The starting design is a 76-residue minibinder set against a 3-hydroxyacyl-ACP dehydratase from Desulfuromonadales, possibly a single domain of that enzyme.

Target: MNRMRKAIIASAVGPVELAEGSGKQSFSFDETFLGFAGHFPGYPILPGVLQNLLAQVVSEQVISDPVEFRAIQRAKFSRQLRPGDQIEVEVICRDKEGALYCATKMRVGSEEASSFTLILEKKATT

Starting binder: GKNIFPFGFIEFEGKYYYFDFFFDENDEIVESEEELKEILSLLNKAKKYYEKRDETQAELVELFREVVEGQLRLLQ

Structure prediction before any mutation:
Amino acid sequence: MNRMRKAIIASAVGPVELAEGSGKQSFSFDETFLGFAGHFPGYPILPGVLQNLLAQVVSEQVISDPVEFRAIQRAKFSRQLRPGDQIEVEVICRDKEGALYCATKMRVGSEEASSFTLILEKKATT
Amino acid sequence: GKNIFPFGFIEFEGKYYYFDFFFDENDEIVESEEELKEILSLLNKAKKYYEKRDETQAELVELFREVVEGQLRLLQ
Repeated sequence: MNRMRKAIIASAVGPVELAEGSGKQSFSFDETFLGFAGHFPGYPILPGVLQNLLAQVVSEQVISDPVEFRAIQRAKFSRQLRPGDQIEVEVICRDKEGALYCATKMRVGSEEASSFTLILEKKATT
Repeated sequence: GKNIFPFGFIEFEGKYYYFDFFFDENDEIVESEEELKEILSLLNKAKKYYEKRDETQAELVELFREVVEGQLRLLQ
């Protein structure tokens, strides 16, 4: 996890834009991004599972505490995300029955690439 | 509806496995509990294979495992 998370953070185009319960941050990956490994030779595409992790990285900045992934809901992937795309990630996080629901939309320009909701839980402090 | 490309993809022992996780109009996963358990079993084997061979693939497989485990918890 640390290697992939670090690579994602290093690929931020700028800082997160925070509002109450929401955040927006852009990322861009080149062909050397380790998350493209094996996916696919000659035609890199960002896997959906990494789009989930990308949204979690942004959500963590909104929530300001470390969080644990619990599940996803309503995942839809409608446009490939490729090297050189500037990916805008927008999350809107709500507390619901003890869990954090972070509704996510990812865009390249005006075109939506994916949407899903992360169900997250704040990590216990050890 | 169906995604226009897979959620994820692994190649393991000469076979290709696609992971599409679809949700119906009630925000419930379409894959059955049995299908998710079969996918998890495959991912456990793939993780064991990649841990000592390809750290990046092992990390990707672990992310897939976390998603499948999460969906199973919601069904229980």

The binder's opening loop and first strand lie along target Phe77 and Gly48 and reach His39 and Phe40. A second loop meets target Arg74, while the second helix runs from target Arg3 past Val49 to Ala71. Every structure and effect described here is computed, and none rests on a binding measurement.

Each variant edits the binder and is compared with the reference, the best design so far. Its edits are kept only if it becomes the new reference.

## Variant 1: positions 3, 67 and 74

This variant has serine in place of Asn3, isoleucine in place of Val67 and arginine in place of Leu74. The old residues touch target Phe77, Phe69 and Ile72, and Ala71, respectively. Predicted affinity falls sharply. Ser3 loses a hydrogen bond, Ile67 trades target Ile72 for Val49, and Arg74 brings charge against nonpolar target Ala71. Any of these could contribute.

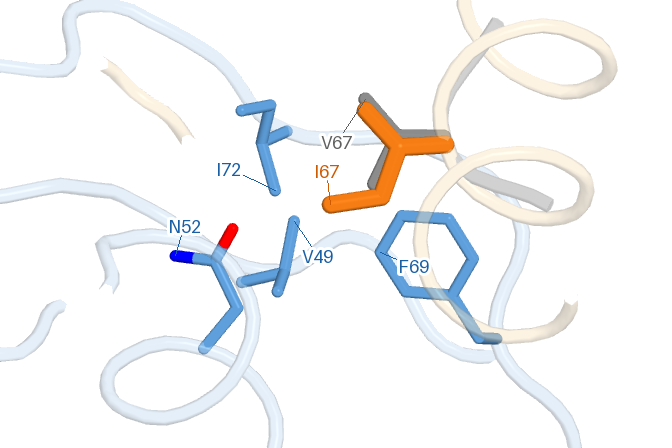
Isoleucine (new, orange) in place of Val67 (old, gray), with target Val49, Asn52, Phe69 and Ile72 in blue. Dashes in these pictures mark polar contacts in a single prediction; a bond that most other predictions lack is treated as absent in the text.

## Variant 2: positions 25, 55 and 74

Phenylalanine stands in place of Glu25, which is off the interface, glycine in place of Glu55, which pairs with target Arg3, and valine in place of Leu74. The combination is expected to reduce affinity. The Glu55 salt bridge disappears and the shorter Val74 scarcely reaches target Ala71, both plausible costs.

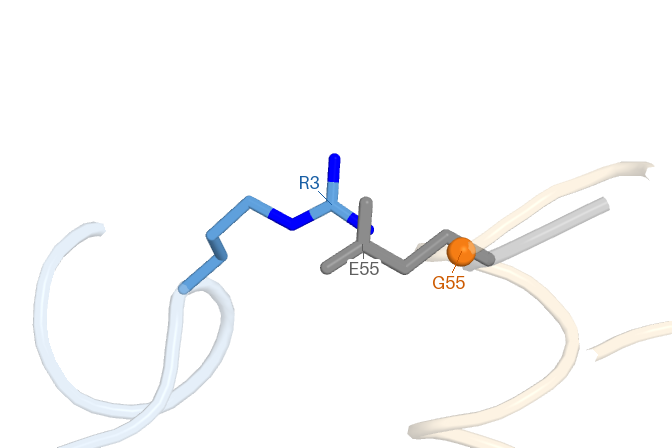
Glycine in place of Glu55, beside target Arg3.

## Variant 3: positions 27, 55, 56 and 67

Here asparagine is in place of Asp27, aspartate in place of Glu55, isoleucine in place of Thr56 and phenylalanine in place of Val67. Asp27 forms a salt bridge with target Arg74, and Thr56 hydrogen-bonds to target Arg3. Together the edits are predicted to be neutral. The salt bridges from positions 27 and 55 go, but binder Asp54 takes up target Arg3 and Ile56 adds target Met4, perhaps compensating.

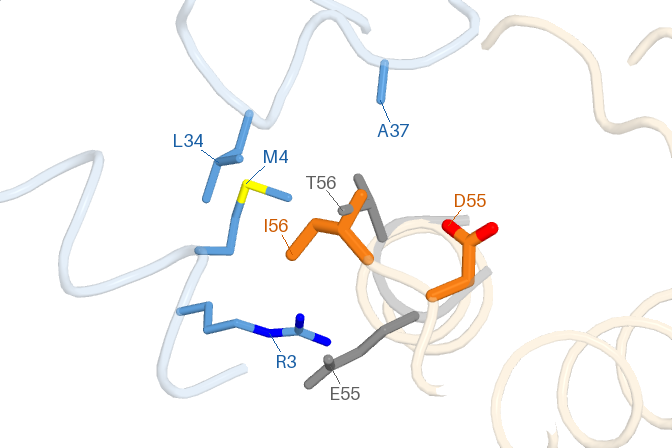
Isoleucine in place of Thr56 and aspartate in place of Glu55, with target Arg3, Met4, Leu34 and Ala37.

## Variant 4: positions 7 and 8

The edits are glutamine in place of Phe7 and leucine in place of Gly8. Phe7 rests against target Gly48, Val49, Asn52, Ile72 and Phe77, while Gly8 only grazes His39. The pair is expected to enhance affinity and becomes the reference. Gln7 hydrogen-bonds to target Asn52 and the Val49 backbone, suggesting polar partners that a phenyl ring leaves unsatisfied. Leu8 adds no firm contact but may steady the strand, since glycine is so flexible.

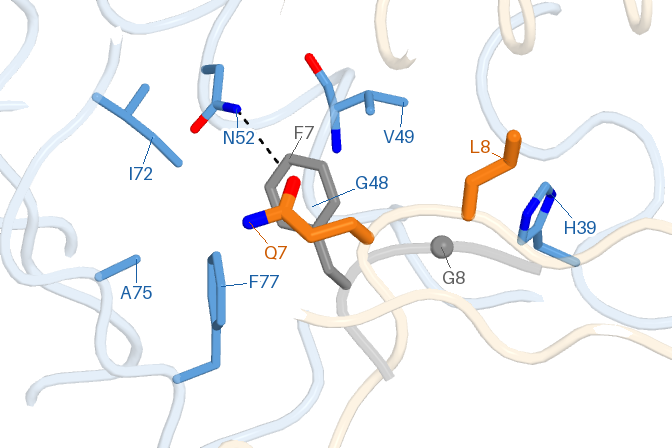
Glutamine in place of Phe7 and leucine in place of Gly8, with target His39, Gly48, Val49, Asn52 and Phe77.

## Variant 5: positions 9 and 27

Valine goes in place of Phe9, which touches target Phe40 and bonds to His39 through its backbone, and glycine in place of Asp27. Predicted affinity holds about level. Val9 preserves both interactions, and the lost salt bridge to target Arg74 appears dispensable here.

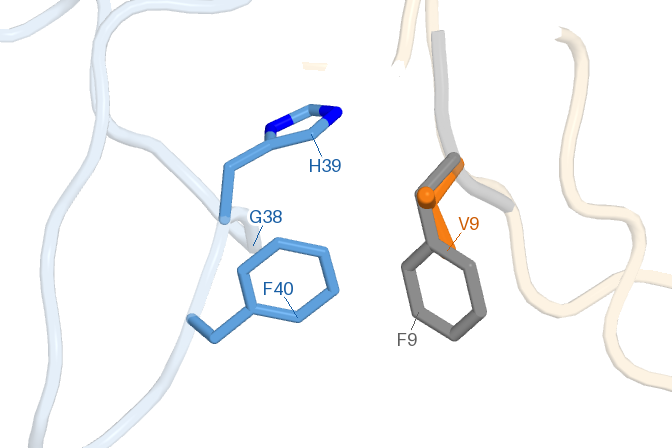
Valine in place of Phe9, with target Gly38, His39 and Phe40.

## Variant 6: positions 53, 56 and 64

This variant carries histidine in place of Arg53, isoleucine in place of Thr56 and leucine in place of Phe64. Arg53 has no lasting target partner, Thr56 meets target Arg3, Leu34 and Ala37, and Phe64 covers target Val49. The set is predicted to be harmless. Ile56 gives up the hydrogen bond but still lies against Arg3 and Leu34, and Leu64 keeps Val49 covered, so nonpolar contact seems sufficient.

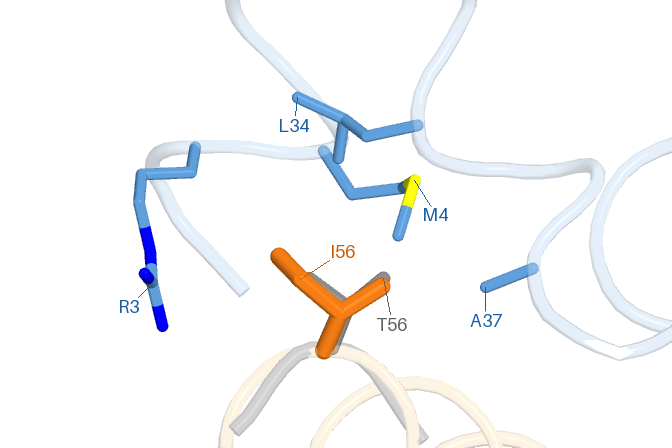
Isoleucine in place of Thr56, with target Arg3, Met4, Leu34 and Ala37.

## Variant 7: positions 3 and 9

Serine is in place of Asn3, now disengaged from the target, and tyrosine in place of Phe9, the neighbor of target Phe40. Little changes in predicted affinity. Tyr9 reproduces the old contacts, so its hydroxyl apparently adds little.

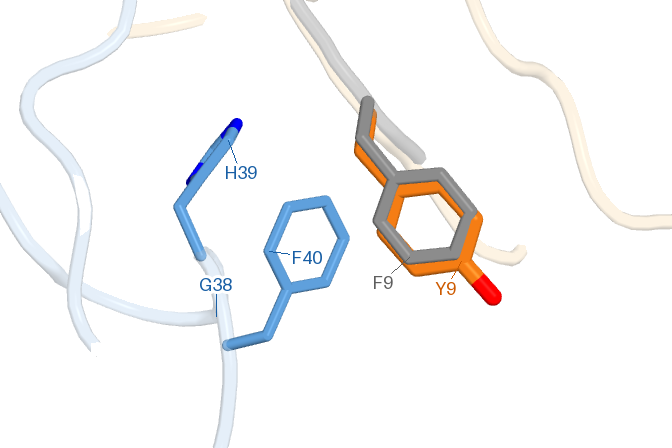
Tyrosine in place of Phe9, with target Gly38, His39 and Phe40.

## Variant 8: positions 5 and 60

The edits put leucine in place of Phe5, which spans target Phe77 to Gln80, and tyrosine in place of Leu60, which touches target Leu50. They are predicted to be deleterious. Leu5 makes only glancing contacts. Tyr60 gains a hydrogen bond to the target Gly35 backbone, but binder Pro6 loses its backbone bond to target Gly48. The larger ring may displace the neighboring loop.

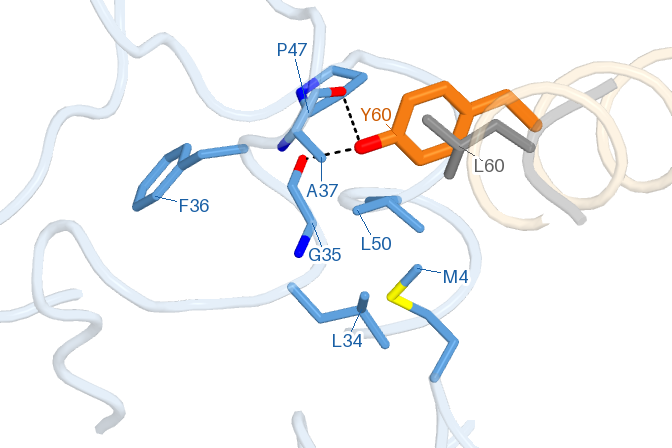
Tyrosine in place of Leu60, with target Gly35, Pro47 and Leu50.

## Variant 9: positions 4 and 23

Glutamine stands in place of Ile4, currently without a firm contact, and tyrosine in place of Phe23, which lies along target Gln73 to Ala75. The pair is predicted to be neutral. Gln4 bonds backbone to backbone with target Phe77 and Tyr23 bonds to the Ala75 backbone, but lost contact with Gln73, Ser78 and Ile72 may offset this.

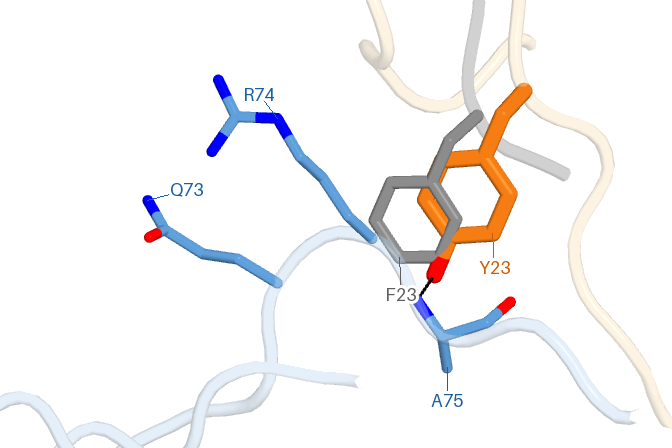
Tyrosine in place of Phe23, with target Gln73, Arg74 and Ala75.

## Variant 10: positions 7 and 73

Histidine goes in place of Gln7, the partner of target Asn52, and glutamine in place of Arg73, which bonds to the backbone of target Arg70. Affinity is expected to stay about the same. His7 keeps the Asn52 hydrogen bond. Gln73 removes a pairing of like charges but also a hydrogen bond, effects that may cancel.

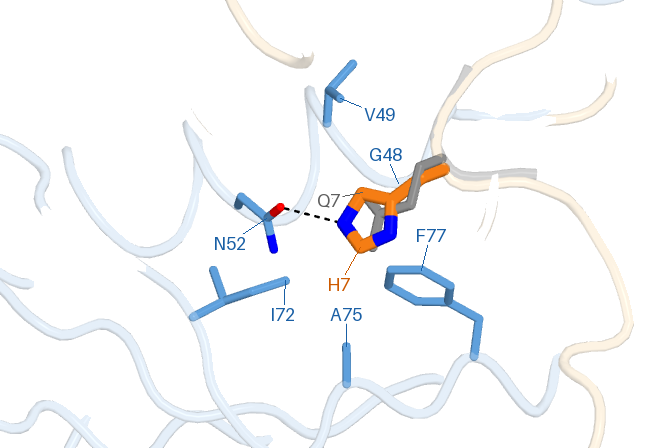
Histidine in place of Gln7, with target Gly48, Val49, Asn52 and Phe77.

## Variant 11: positions 9, 23, 60 and 64

This variant has leucine in place of both Phe9 and Phe64, isoleucine in place of Phe23 and arginine in place of Leu60. The old residues cover target Phe40, Val49, Arg74 and Leu50, respectively. The result is predicted to be strongly harmful. Ile23 almost loses touch, and Arg60 leaves Leu50 to bond with the target backbone at Gly35 and Ala37. Backbone bonds from binder positions 6, 7 and 9 are lost, suggesting a disturbed strand.

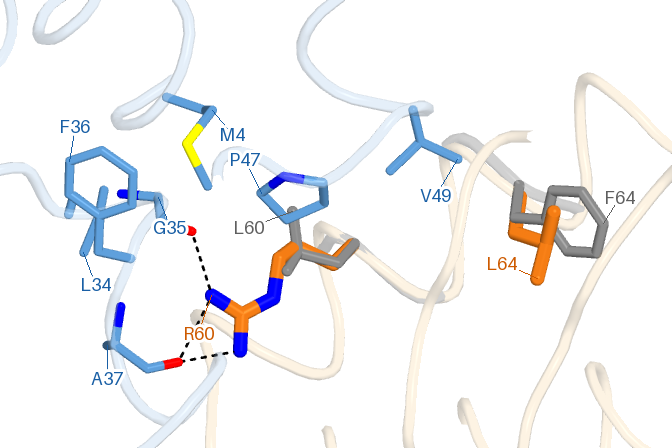
Arginine in place of Leu60 and leucine in place of Phe64, with target Gly35, Ala37, Pro47 and Val49.

## Variant 12: positions 9, 18 and 70

Leucine is in place of Phe9, lysine in place of Tyr18 and aspartate in place of Gly70. Both aromatics touch target Phe40, and Gly70 skims target Arg70 and Ala71. Predicted affinity falls steeply. Leu9 retains its contacts, Lys18 leaves Phe40, and Asp70 finds no firm partner. Thinner cover on Phe40 may matter, though the contacts hardly explain so large a fall.

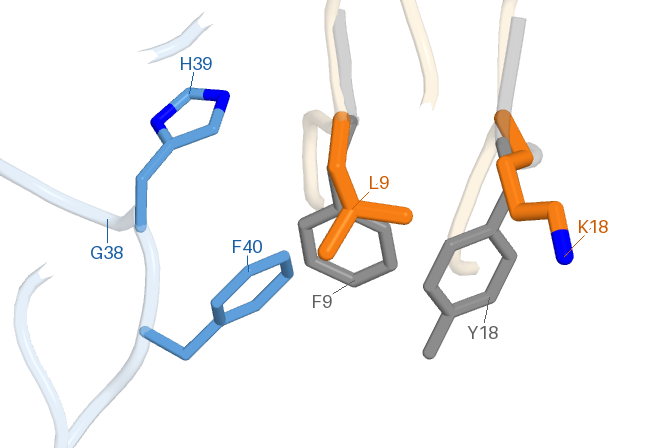
Leucine in place of Phe9 and lysine in place of Tyr18, with target Gly38, His39 and Phe40.

## Variant 13: positions 18, 60 and 71

The edits are tryptophan in place of Tyr18, aspartate in place of Leu60 and alanine in place of Gln71. The old residues engage target Phe40, Leu50 and the Ile72 backbone. This set is expected to reduce affinity greatly. The complex cannot be modelled reliably, so new contacts are unknown. Burying a carboxylate beside Leu50 is one plausible penalty.

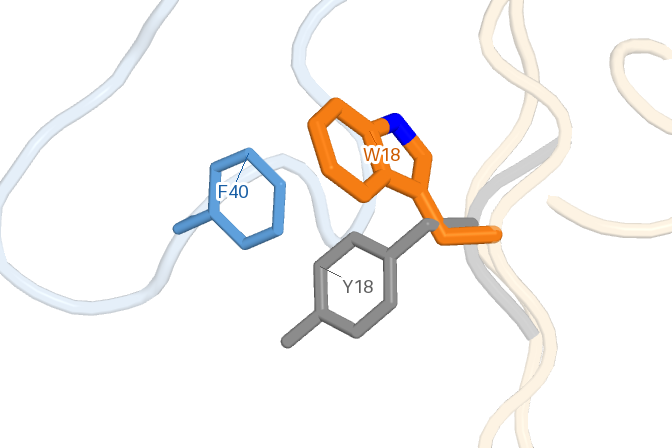
Tryptophan in place of Tyr18 near target Phe40, with the variant superimposed on the reference's pose.

## Variant 14: positions 3 and 64

Tyrosine stands in place of both Asn3, which lacks a target partner, and Phe64, which covers target Val49. These edits are predicted to be harmless. Tyr3 stays uninvolved and Tyr64 still meets Val49, so the hydroxyl seems to be accommodated.

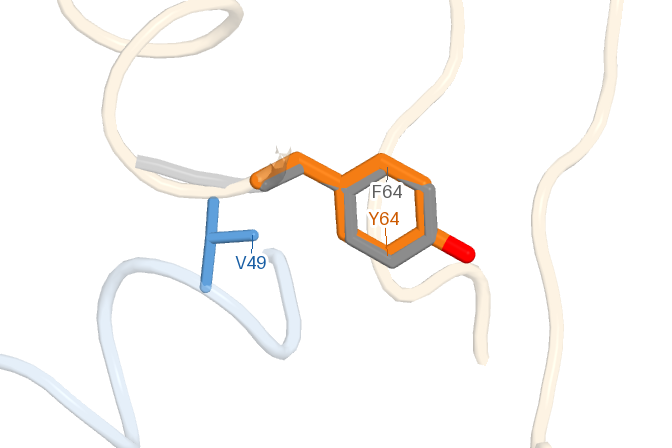
Tyrosine in place of Phe64, beside target Val49.

## Variant 15: positions 5, 65 and 74

Valine goes in place of Phe5, isoleucine in place of Arg65 and methionine in place of Leu74. Phe5 spans target Phe77 to Gln80, Arg65 is off the interface, and Leu74 touches target Ala71. Predicted affinity rises, and this variant becomes the reference. Val5 reaches target Pro47 while keeping Phe77, and Met74 extends to target Ile119. Either new nonpolar contact could help, as could an indirect effect of Ile65.

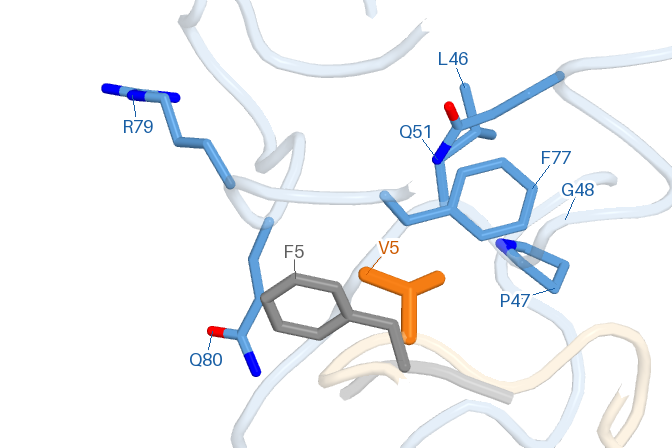
Valine in place of Phe5, with target Pro47, Phe77, Arg79 and Gln80.

## Variant 16: positions 7, 8, 21 and 62

Here glutamate is in place of Gln7, phenylalanine in place of Leu8, tyrosine in place of Phe21 and leucine in place of Glu62. Only Gln7 is firmly engaged, bonding to target Val49 and Asn52. The combination is predicted to be severely deleterious. Glu7 loses those bonds, and Tyr21 takes up the same partners. Unlike glutamine or histidine, a charged glutamate side chain cannot donate a hydrogen bond, which may explain its poor fit.

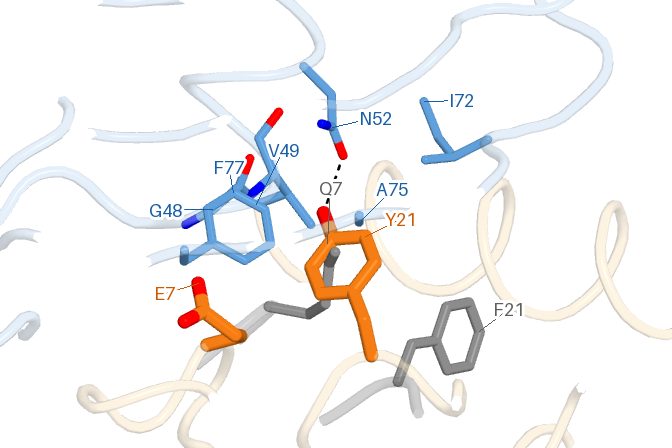
Glutamate in place of Gln7 and tyrosine in place of Phe21, with target Val49, Asn52, Ile72 and Phe77.

## Variant 17: positions 4, 23, 44 and 56

This variant carries threonine in place of Ile4, tyrosine in place of Phe23, lysine in place of Asn44 and isoleucine in place of Thr56. Ile4 touches target Ser78 and Arg79, Phe23 spans target Ile72 to Ala75, Asn44 has no partner, and Thr56 bonds to target Arg3. The edits are predicted to be beneficial and enter the reference. Thr4 bonds to target Phe77 through both backbone and side chain, and Tyr23 bonds to the Arg74 and Ala75 backbone. Tyr23 and Ile56 appeared in neutral variants earlier, which hints at Thr4 without isolating it.

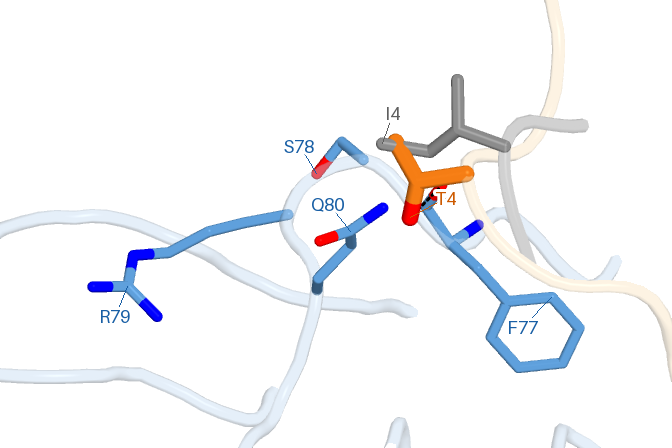
Threonine in place of Ile4, with target Phe77, Ser78, Arg79 and Gln80.

## Variant 18: positions 5, 9, 23 and 55

The edits put phenylalanine in place of Val5, methionine in place of both Phe9 and Tyr23, and asparagine in place of Glu55. The old residues' partners include target Pro47, Phe40, Ala75 and Arg3, respectively. A large fall in affinity is predicted. Met9 keeps its contacts, but Phe5 misses Pro47, Met23 drops the hydrogen bonds and Asn55 the salt bridge. These losses probably accumulate.

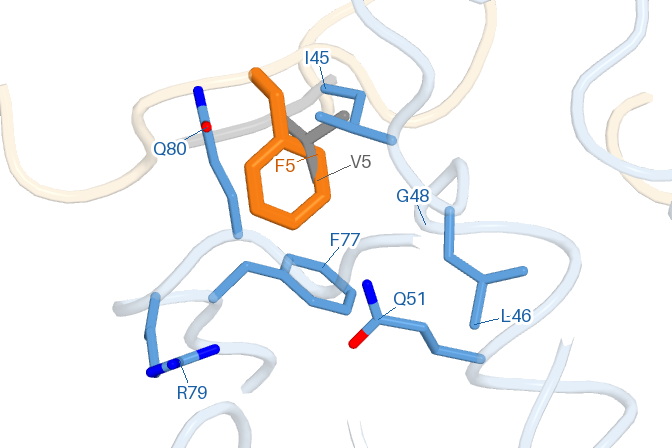
Phenylalanine in place of Val5, with target Ile45, Phe77 and Gln80.

## Variant 19: positions 5, 9, 63 and 64

Alanine is in place of Val5, leucine in place of Phe9, glutamate in place of Leu63 and tryptophan in place of Phe64. Val5 touches target Ile45, Pro47 and Phe77, and Phe9 meets His39 and Phe40. Leu63 and Phe64 share target Val49, with Leu63 also reaching Met1 and Leu53. The set is expected to reduce affinity sharply. No trustworthy binding arrangement emerges, but charge at Leu63's nonpolar site and a smaller residue at position 5 are plausible causes.

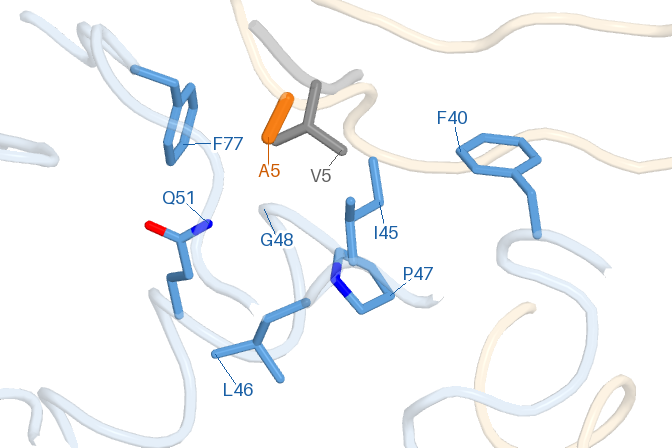
Alanine in place of Val5, with target Ile45, Pro47 and Phe77.

## The resulting design

Variant 17 is the best overall, with a confidently modelled interface and much higher predicted affinity than the start. It carries Thr4, Val5, Gln7, Leu8, Tyr23, Lys44, Ile56, Ile65 and Met74.

Final binder: GKNTVPQLFIEFEGKYYYFDFFYDENDEIVESEEELKEILSLLKKAKKYYEKRDEIQAELVELFIEVVEGQLRMLQ

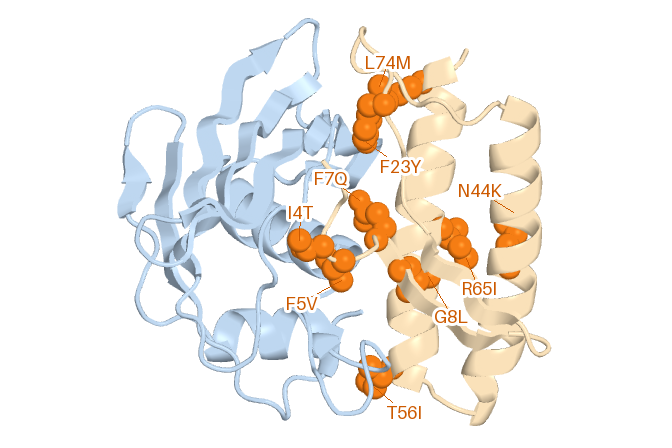
The final complex, with the target pale blue, the binder pale orange and side chains that differ from the start as orange spheres.

## What the target wants

The predictions favor a binder that hydrogen-bonds along target Phe77, Gly48 and Val49, with threonine at binder position 4, compact valine at 5, and uncharged, polar glutamine or histidine at 7 facing target Asn52. Target Phe40 suits Tyr18 together with phenylalanine, tyrosine or valine at 9. An aromatic residue at 23 suits the target's Arg74 loop.

On the binder's second helix, they favor nonpolar cover for target Val49, Leu50 and Leu53 from Leu60, Leu63 and a phenylalanine, leucine or tyrosine at 64. Met74 reaches target Ile119, and an acidic residue near position 55 answers target Arg3.

They disfavor charge at binder positions 7, 60, 63 and 74, tyrosine at 60, and leucine at 9. Because every variant combines edits, these preferences remain inferences.